# Designing a nanobody against a WxL domain-containing protein

Target, from the Terrabacteria group: MALYWASNAAMATTAAPSPVTTGTAAKTLLQIATPSTRSIKVVEWGISFDGSTAAEPIRCELIQTDVAATVTAHVAAGVQPYDDPGAPASLMTLGTSATGYTSSSEGTITATRTGDLQLISPTTLYVKQWPLGREFRVPVSKFLRVRVTAAAAVNAYTYVVWEE

Starting nanobody, numbered sequentially along the chain: QVQLVESGGGLVQAGGSLRLSCAASGFIDDYDVMHWYRQAPGKEREWVAAILLSQNNIHYADSVKGRFTISRDNAKNTVYLQMNSLKPEDTAVYYCNVWKVGLTEPYERYWGQGTQVTVSS

Predicted starting complex, target first:
């Protein structure tokens, strides 16, 4: 079992990743798609914003959904081993309806499981680490999403660390 | 469907206190978010305070921190805004708002009709 991670940006080799606007509607910033052959444990997730003044807090969700958002696909370089650099490539499904970032459409969701739900000021950050053996688990053939709803747009970085 | 009724507004001298109430009719889930907003004459509506009911996750605008306190009475399905050390710039119509959890986007917001707060110098 190895840990893997992804963020809401491409893994560029020559530039820093840019944060992504929340917009003002519900928006999936990062999506991880489990294949039919592998479930995962979420070990940690985090989100931060570039707001400079206090405003209405942002509703931030770590959720499992039955339907994918339409996203910018991660490529293999964007989903990397976290604890063991020699680990095999992640088994998470890559694609515009699978593992990726920055949604253009949320899809029509009919079922959810909530892993975390928080109000977070646009001037700060949030990180959650689960205790060993009590991680949030995502079954096979599901979509784990970091989704936000902000009253005023700010830019965000987010990431998820999981075990395969 | 949710209906919200604010009460407790009035006229108060600077330095005084008021307690606003927002009584909800209809179902409020512990995952819903309750807000207070205010709108002064000639100004845009501004956010004042928020509470996520299930986690006691509370936030305030900088202009009211340390003076205002948001709270909930679980038994009465009511959210309060205790306003202390009131200033003339707190004069506004105060609105409560609930942000409902739903299966589909956008999540519904329900607004009350507002209660007037006037702070005299």
């Amino acid at each position: 079992m190895a840990l893997y991670w992804a963020s809401n940006a491409a893994m560029a080799t020559t530039a820093a990743p840019s944060p992504v606007t929340t917009g003002t509607a519900a928006k999936t910033l990062l999506q991880i798609a489990t294949p039919s052959t592998r479930s995962i444990k979420v070990v940690e997730w985090g989100i931060s914003f570039d707001g400079s003044t206090a405003a209405e807090p942002i509703r931030c969700e770590l959720i499992q959904t039955d339907v994918a958002a339409t996203v910018t696909a991660h490529v293999a370089a964007g989903v990397q081993p976290y604890d063991d650099p020699g680990a095999p490539a992640s088994l998470m499904t890559l694609g515009t309806s699978a593992t990726g970032y920055t949604s253009s459409s949320e899809g029509t969701i009919t079922a959810t499981r909530t892993g975390d739900l928080q109000l977070i000021s646009p001037t700060t950050l949030y990180v959650k680490q689960w205790p060993l053996g009590r991680e949030f688990r995502v079954p096979v053939s599901k979509f784990l999403r970091v989704r936000v709803t902000a009253a005023a747009a700010v830019n965000a970085y987010t990431y998820v660390v999981w075990e395969e | 469907q949710v209906q919200l009724v604010e009460s407790g507004g009035g006229l108060v001298q600077a330095g005084g206190s008021l307690r606003l109430s927002c009584a909800a009719s209809g179902f409020i889930d512990d995952y819903d978010v309750m807000h207070w907003y205010r709108q002064a004459p000639g100004k845009e509506r501004e956010w004042v305070a928020a509470i996520l009911l299930s986690q006691n996750n509370i936030h305030y605008a900088d202009s009211v921190k340390g003076r205002f306190t948001i709270s909930r009475d679980n038994a009465k399905n009511t959210v309060y805004l205790q306003m202390n050390s009131l200033k003339p710039e707190d004069t506004a119509v105060y609105y409560c708002n609930v942000w409902k959890v739903g299966l589909t986007e956008p999540y519904e917001r329900y607004w009350g009709q507002g209660t007037q707060v006037t702070v005299s110098s």

Nothing here has been measured: all structures and effects on binding are computed predictions.

## The CDR3 tip and CDR2

Problem: Binder T104 grazes target I109. Does T104D gain or lose affinity relative to the parent sequence, meaning the best design so far?

Solution: It loses predicted affinity, and the parent stays. The pose is uncertain, so contacts cannot explain the loss.

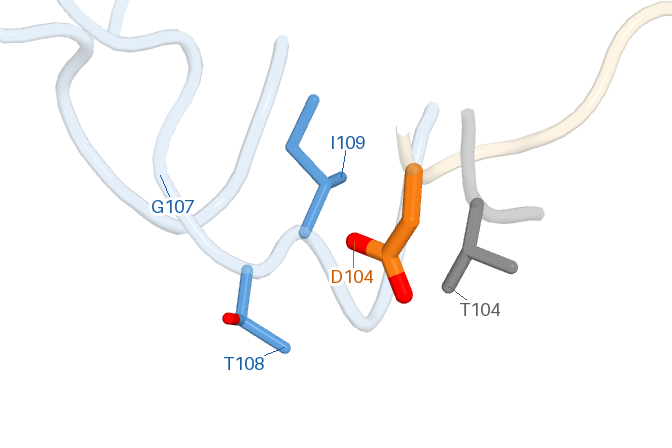
T104D near target G107, T108 and I109, with the old side chain gray, the new one orange and target residues blue. These views use one predicted model apiece and draw its polar contacts as dashes; the text follows the consensus of the predictions, so the two can differ.

Problem: Binder L52 rests on target L117, Q118 and L119, while binder L103 brushes target I109 and T110. How does L52V+L103I bind compared with the parent?

Solution: It is predicted to bind far more weakly, without a reliable pose. Both replacements branch nearer the backbone, but neither can be blamed alone.

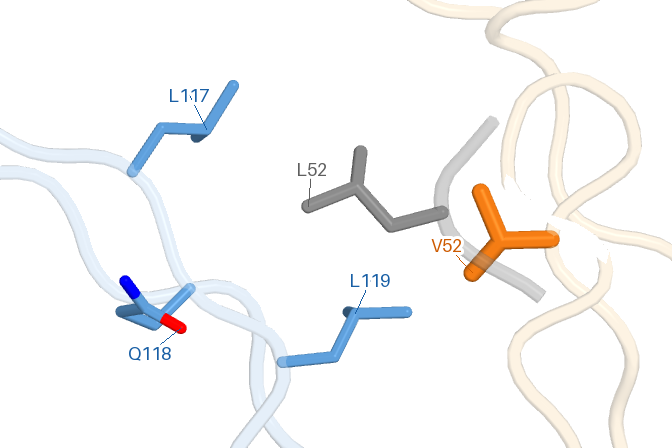
L52V beside target L117, Q118 and L119.

Problem: Were the binder to carry only L52I, at that same contact with target L117 to L119, how would it fare?

Solution: Likely worse than the parent, with no dependable pose. Isoleucine matches leucine in size and greasiness, so shape probably matters here.

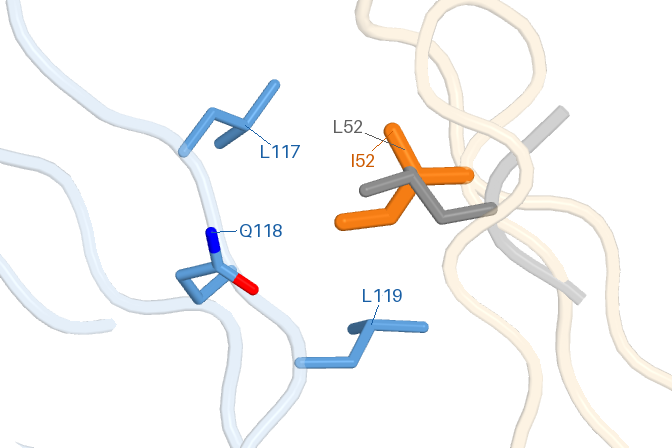
L52I against target L117, Q118 and L119.

Problem: Does L103D, where leucine skims target I109 and T110, gain or lose affinity?

Solution: Predicted affinity falls, and the binder cannot be placed with confidence. A negative charge may be unwelcome here.

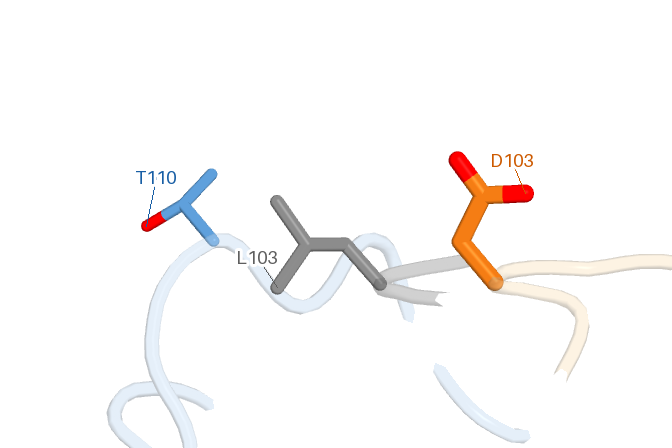
L103D near target T110.

Problem: Binder A50 sits against target P57. How does A50Y bind compared with the parent?

Solution: Modelled binding is far weaker and the pose unresolved. An aromatic ring probably cannot fit where a methyl group meets the proline.

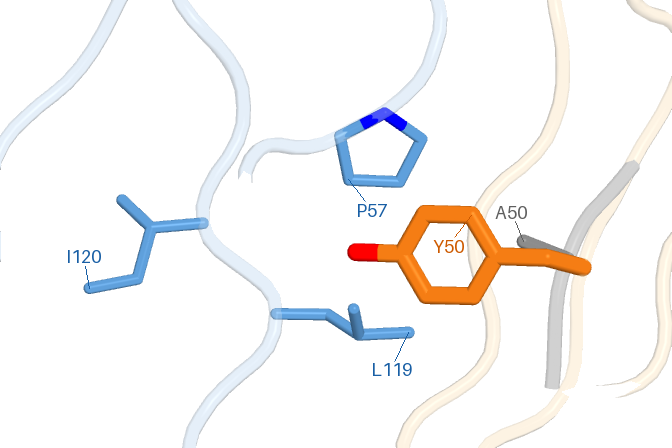
A50Y laid onto the parent's pose, with target P57, L119 and I120.

## CDR1 and the flank of CDR3

Problem: Binder Y31 leans on target L117. How would a binder carrying Y31T fare?

Solution: Likely better, and it becomes the parent sequence. T31 still touches L117, and its backbone hydrogen-bonds to target R59, perhaps because a smaller side chain lets the loop approach. The gain comes although binder Q55 loses its hydrogen bonds and binder E105 nears the like-charged target E106.

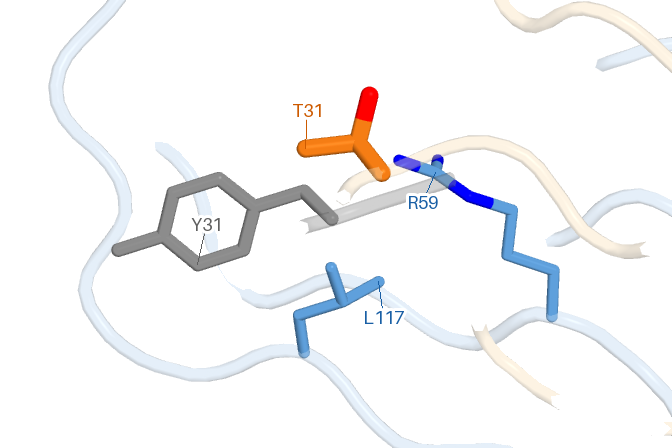
Y31T with target R59 and L117.

Problem: In this parent, binder Y107 lies against target T149. Does Y107V gain or lose affinity?

Solution: It gains greatly in predicted affinity and is carried forward. V107 nestles against target A25, A26 and T149, small residues that seem to suit a compact hydrophobic partner. Binder Q55 recovers its hydrogen bonds and the charge repulsion disappears, though binder H35 and N57 each give up a hydrogen bond.

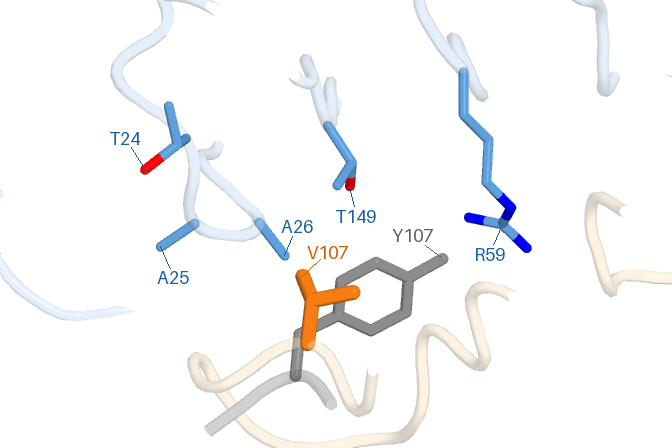
Y107V among target T24, A25, A26, R59 and T149.

## Around target P57 and L119

Problem: Binder V33 touches target R59 and L119, and binder L52 covers target L117 to L119. How does V33T+L52F bind compared with the parent?

Solution: Far more weakly, by prediction, and with no trustworthy pose. Either a hydroxyl beside L119 or an oversized ring could be responsible.

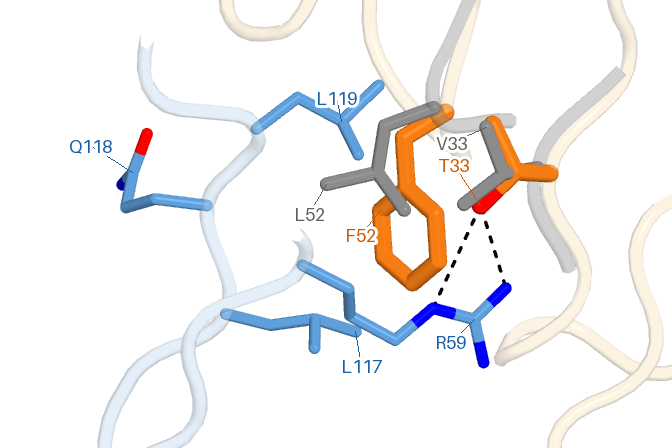
V33T+L52F with target R59, L117, Q118 and L119.

Problem: Were A50L to replace the binder alanine touching target P57, how would the design fare?

Solution: Likely far worse, with its placement unsettled. Leucine and tyrosine both add bulk, which suggests there is little spare room.

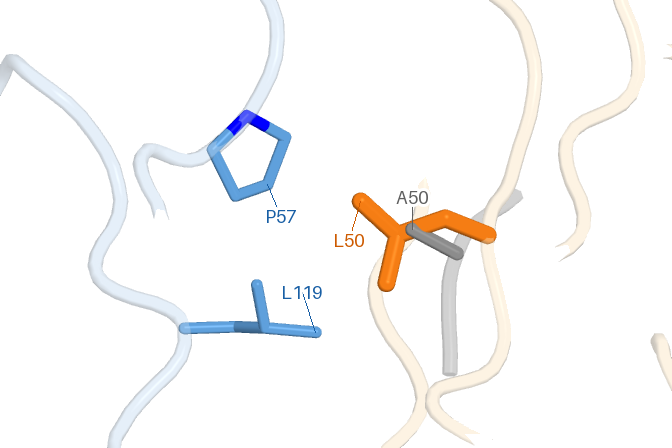
A50L beside target P57 and L119.

Problem: Binder Q55 hydrogen-bonds to target Q118 and the backbone of target L117. Does Q55N gain or lose affinity?

Solution: It loses predicted affinity. N55 keeps the backbone bond but appears too short to reach Q118. Binder N57 also lets go of Q118, bonding instead to the target's L119 backbone.

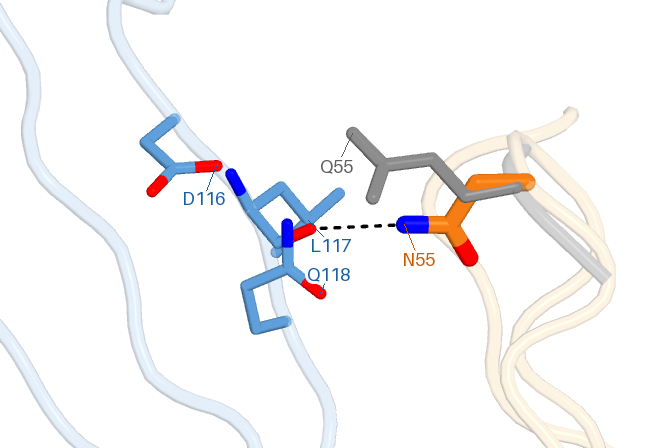
Q55N near target D116, L117 and Q118.

Problem: Binder H59 contacts target P57, L119 and I120 and hydrogen-bonds to the L119 backbone. How does H59N bind compared with the parent?

Solution: Binding is expected to be far weaker, and no clear pose emerges. Asparagine can hydrogen-bond but presumably lacks the ring's packing surface.

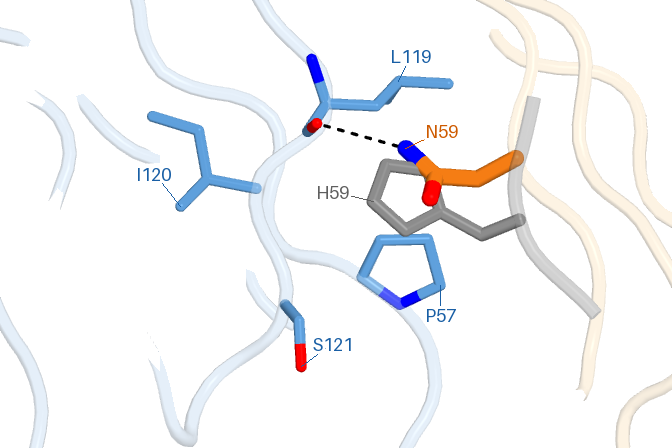
H59N with target P57, L119, I120 and S121.

Problem: H59M+T104I changes that histidine along with a binder threonine that now grazes target A26. How would it fare?

Solution: Likely far worse. M59 retains the packing and reaches target S121 but loses the backbone hydrogen bond, while I104 makes no lasting contact. Position 59 may need packing and bonding together, though T104I could share the blame.

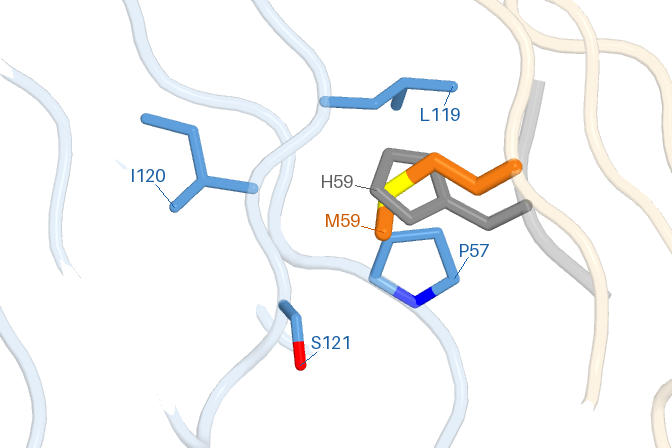
H59M beside target P57, L119, I120 and S121.

## Along CDR3 and back to CDR2

Problem: Binder V107 fits against target A25, A26 and T149. Does V107S gain or lose affinity?

Solution: Predicted affinity drops sharply, and the pose becomes doubtful. Smallness alone seems insufficient: this patch probably needs valine's nonpolar branches.

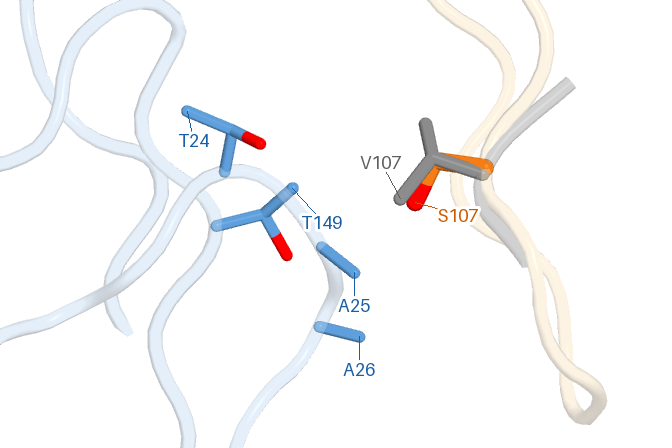
V107S among target T24, A25, A26 and T149.

Problem: Binder L53 has no persistent target contact, while binder L103 now rests on target I109 and T110. How does L53G+L103N bind compared with the parent?

Solution: It is predicted to bind more tightly and becomes the parent sequence. N103 touches I109, pairs with it backbone to backbone, and hydrogen-bonds to target T112. Unlike aspartate, its neutral amide can donate a hydrogen bond, which may help. G53 makes no steady contact but could reshape CDR2, where binder N57 gains contacts and binder Q55 loses its bonds. The credit belongs to the pair.

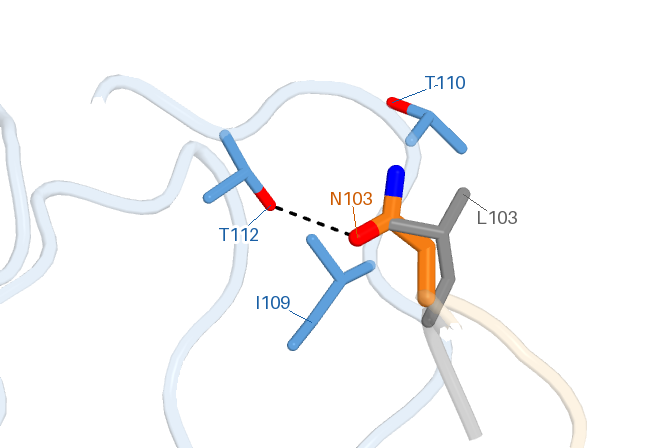
L103N with target I109, T110 and T112.

Problem: Binder V101 lies on target R59 and T149, and binder T104 now has no stable contact. How would V101F+T104D fare?

Solution: Likely on par, so the parent stays. F101 keeps the same partners, and D104 skims target T108 and I109. Binder P106 picks up target A26 while binder V107 loses A25 and A26, so the changes may offset each other.

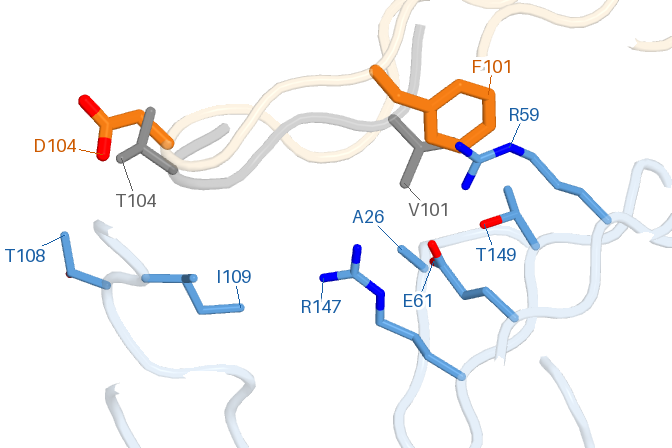
V101F+T104D with target A26, R59, E61, T108, I109, R147 and T149.

Problem: Binder E108 makes no steady contact with the target. Does E108Y gain or lose affinity?

Solution: Neither, by prediction, and the parent is kept. Y108 also stays clear of the target, which probably explains the indifference.

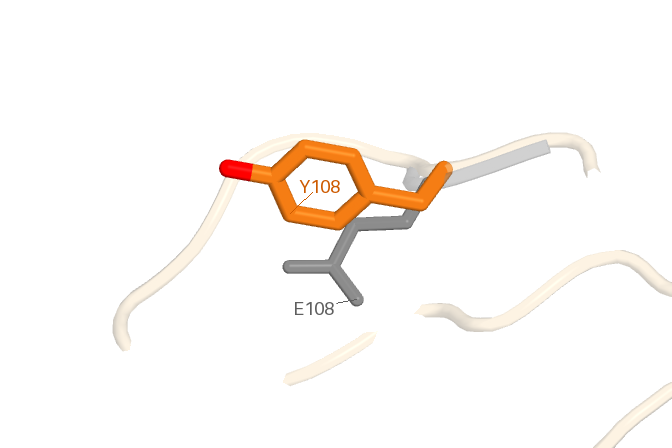
E108Y, with no target residue close enough to draw.

Problem: Binder L52 still covers target L117 to L119. How does L52P bind compared with the parent?

Solution: Modelled binding is far weaker, with no credible pose. Proline removes leucine's reach and constrains the backbone, and either could spoil the fit.

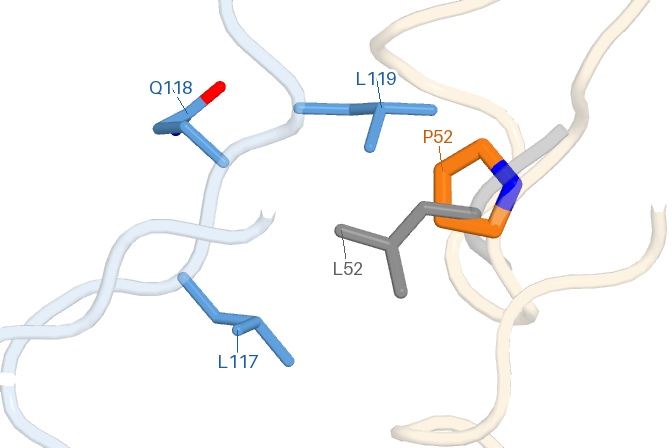
L52P laid onto the parent's pose, with target L117, Q118 and L119.

## What the target wants

The best design carries Y31T+L53G+L103N+Y107V and is predicted to bind far better than the start, with a confidently modelled interface.

Its sequence: QVQLVESGGGLVQAGGSLRLSCAASGFIDDTDVMHWYRQAPGKEREWVAAILGSQNNIHYADSVKGRFTISRDNAKNTVYLQMNSLKPEDTAVYYCNVWKVGNTEPVERYWGQGTQVTVSS

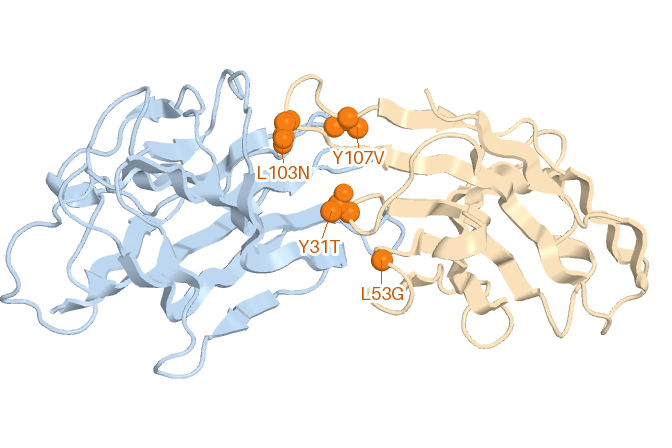
The final complex, with the target pale blue, the binder pale orange and side chains that differ from the start as orange spheres.

Around target P57 and the L117 to I120 strand, the predictions favor a close fit: tiny A50, leucine at binder position 52, and H59 to combine packing with a backbone hydrogen bond. Binder V33 and N57 support this patch, and binder T31 is preferred to tyrosine beside target R59 and L117. Binder Y37 and W47 meet target E56, though neither was varied.

In CDR3, the predictions favor compact, hydrophobic V107 against target A25, A26 and T149, and neutral N103, tested together with G53, beside target I109 and T112. Binder W99 and V101 also cover target T149, while binder R109 bonds to the backbones of target T24 and A150.

On the binder, the predictions argue against bulk at 50, replacing L52 or H59, shortening Q55, aspartate at 103, and tyrosine or serine at 107.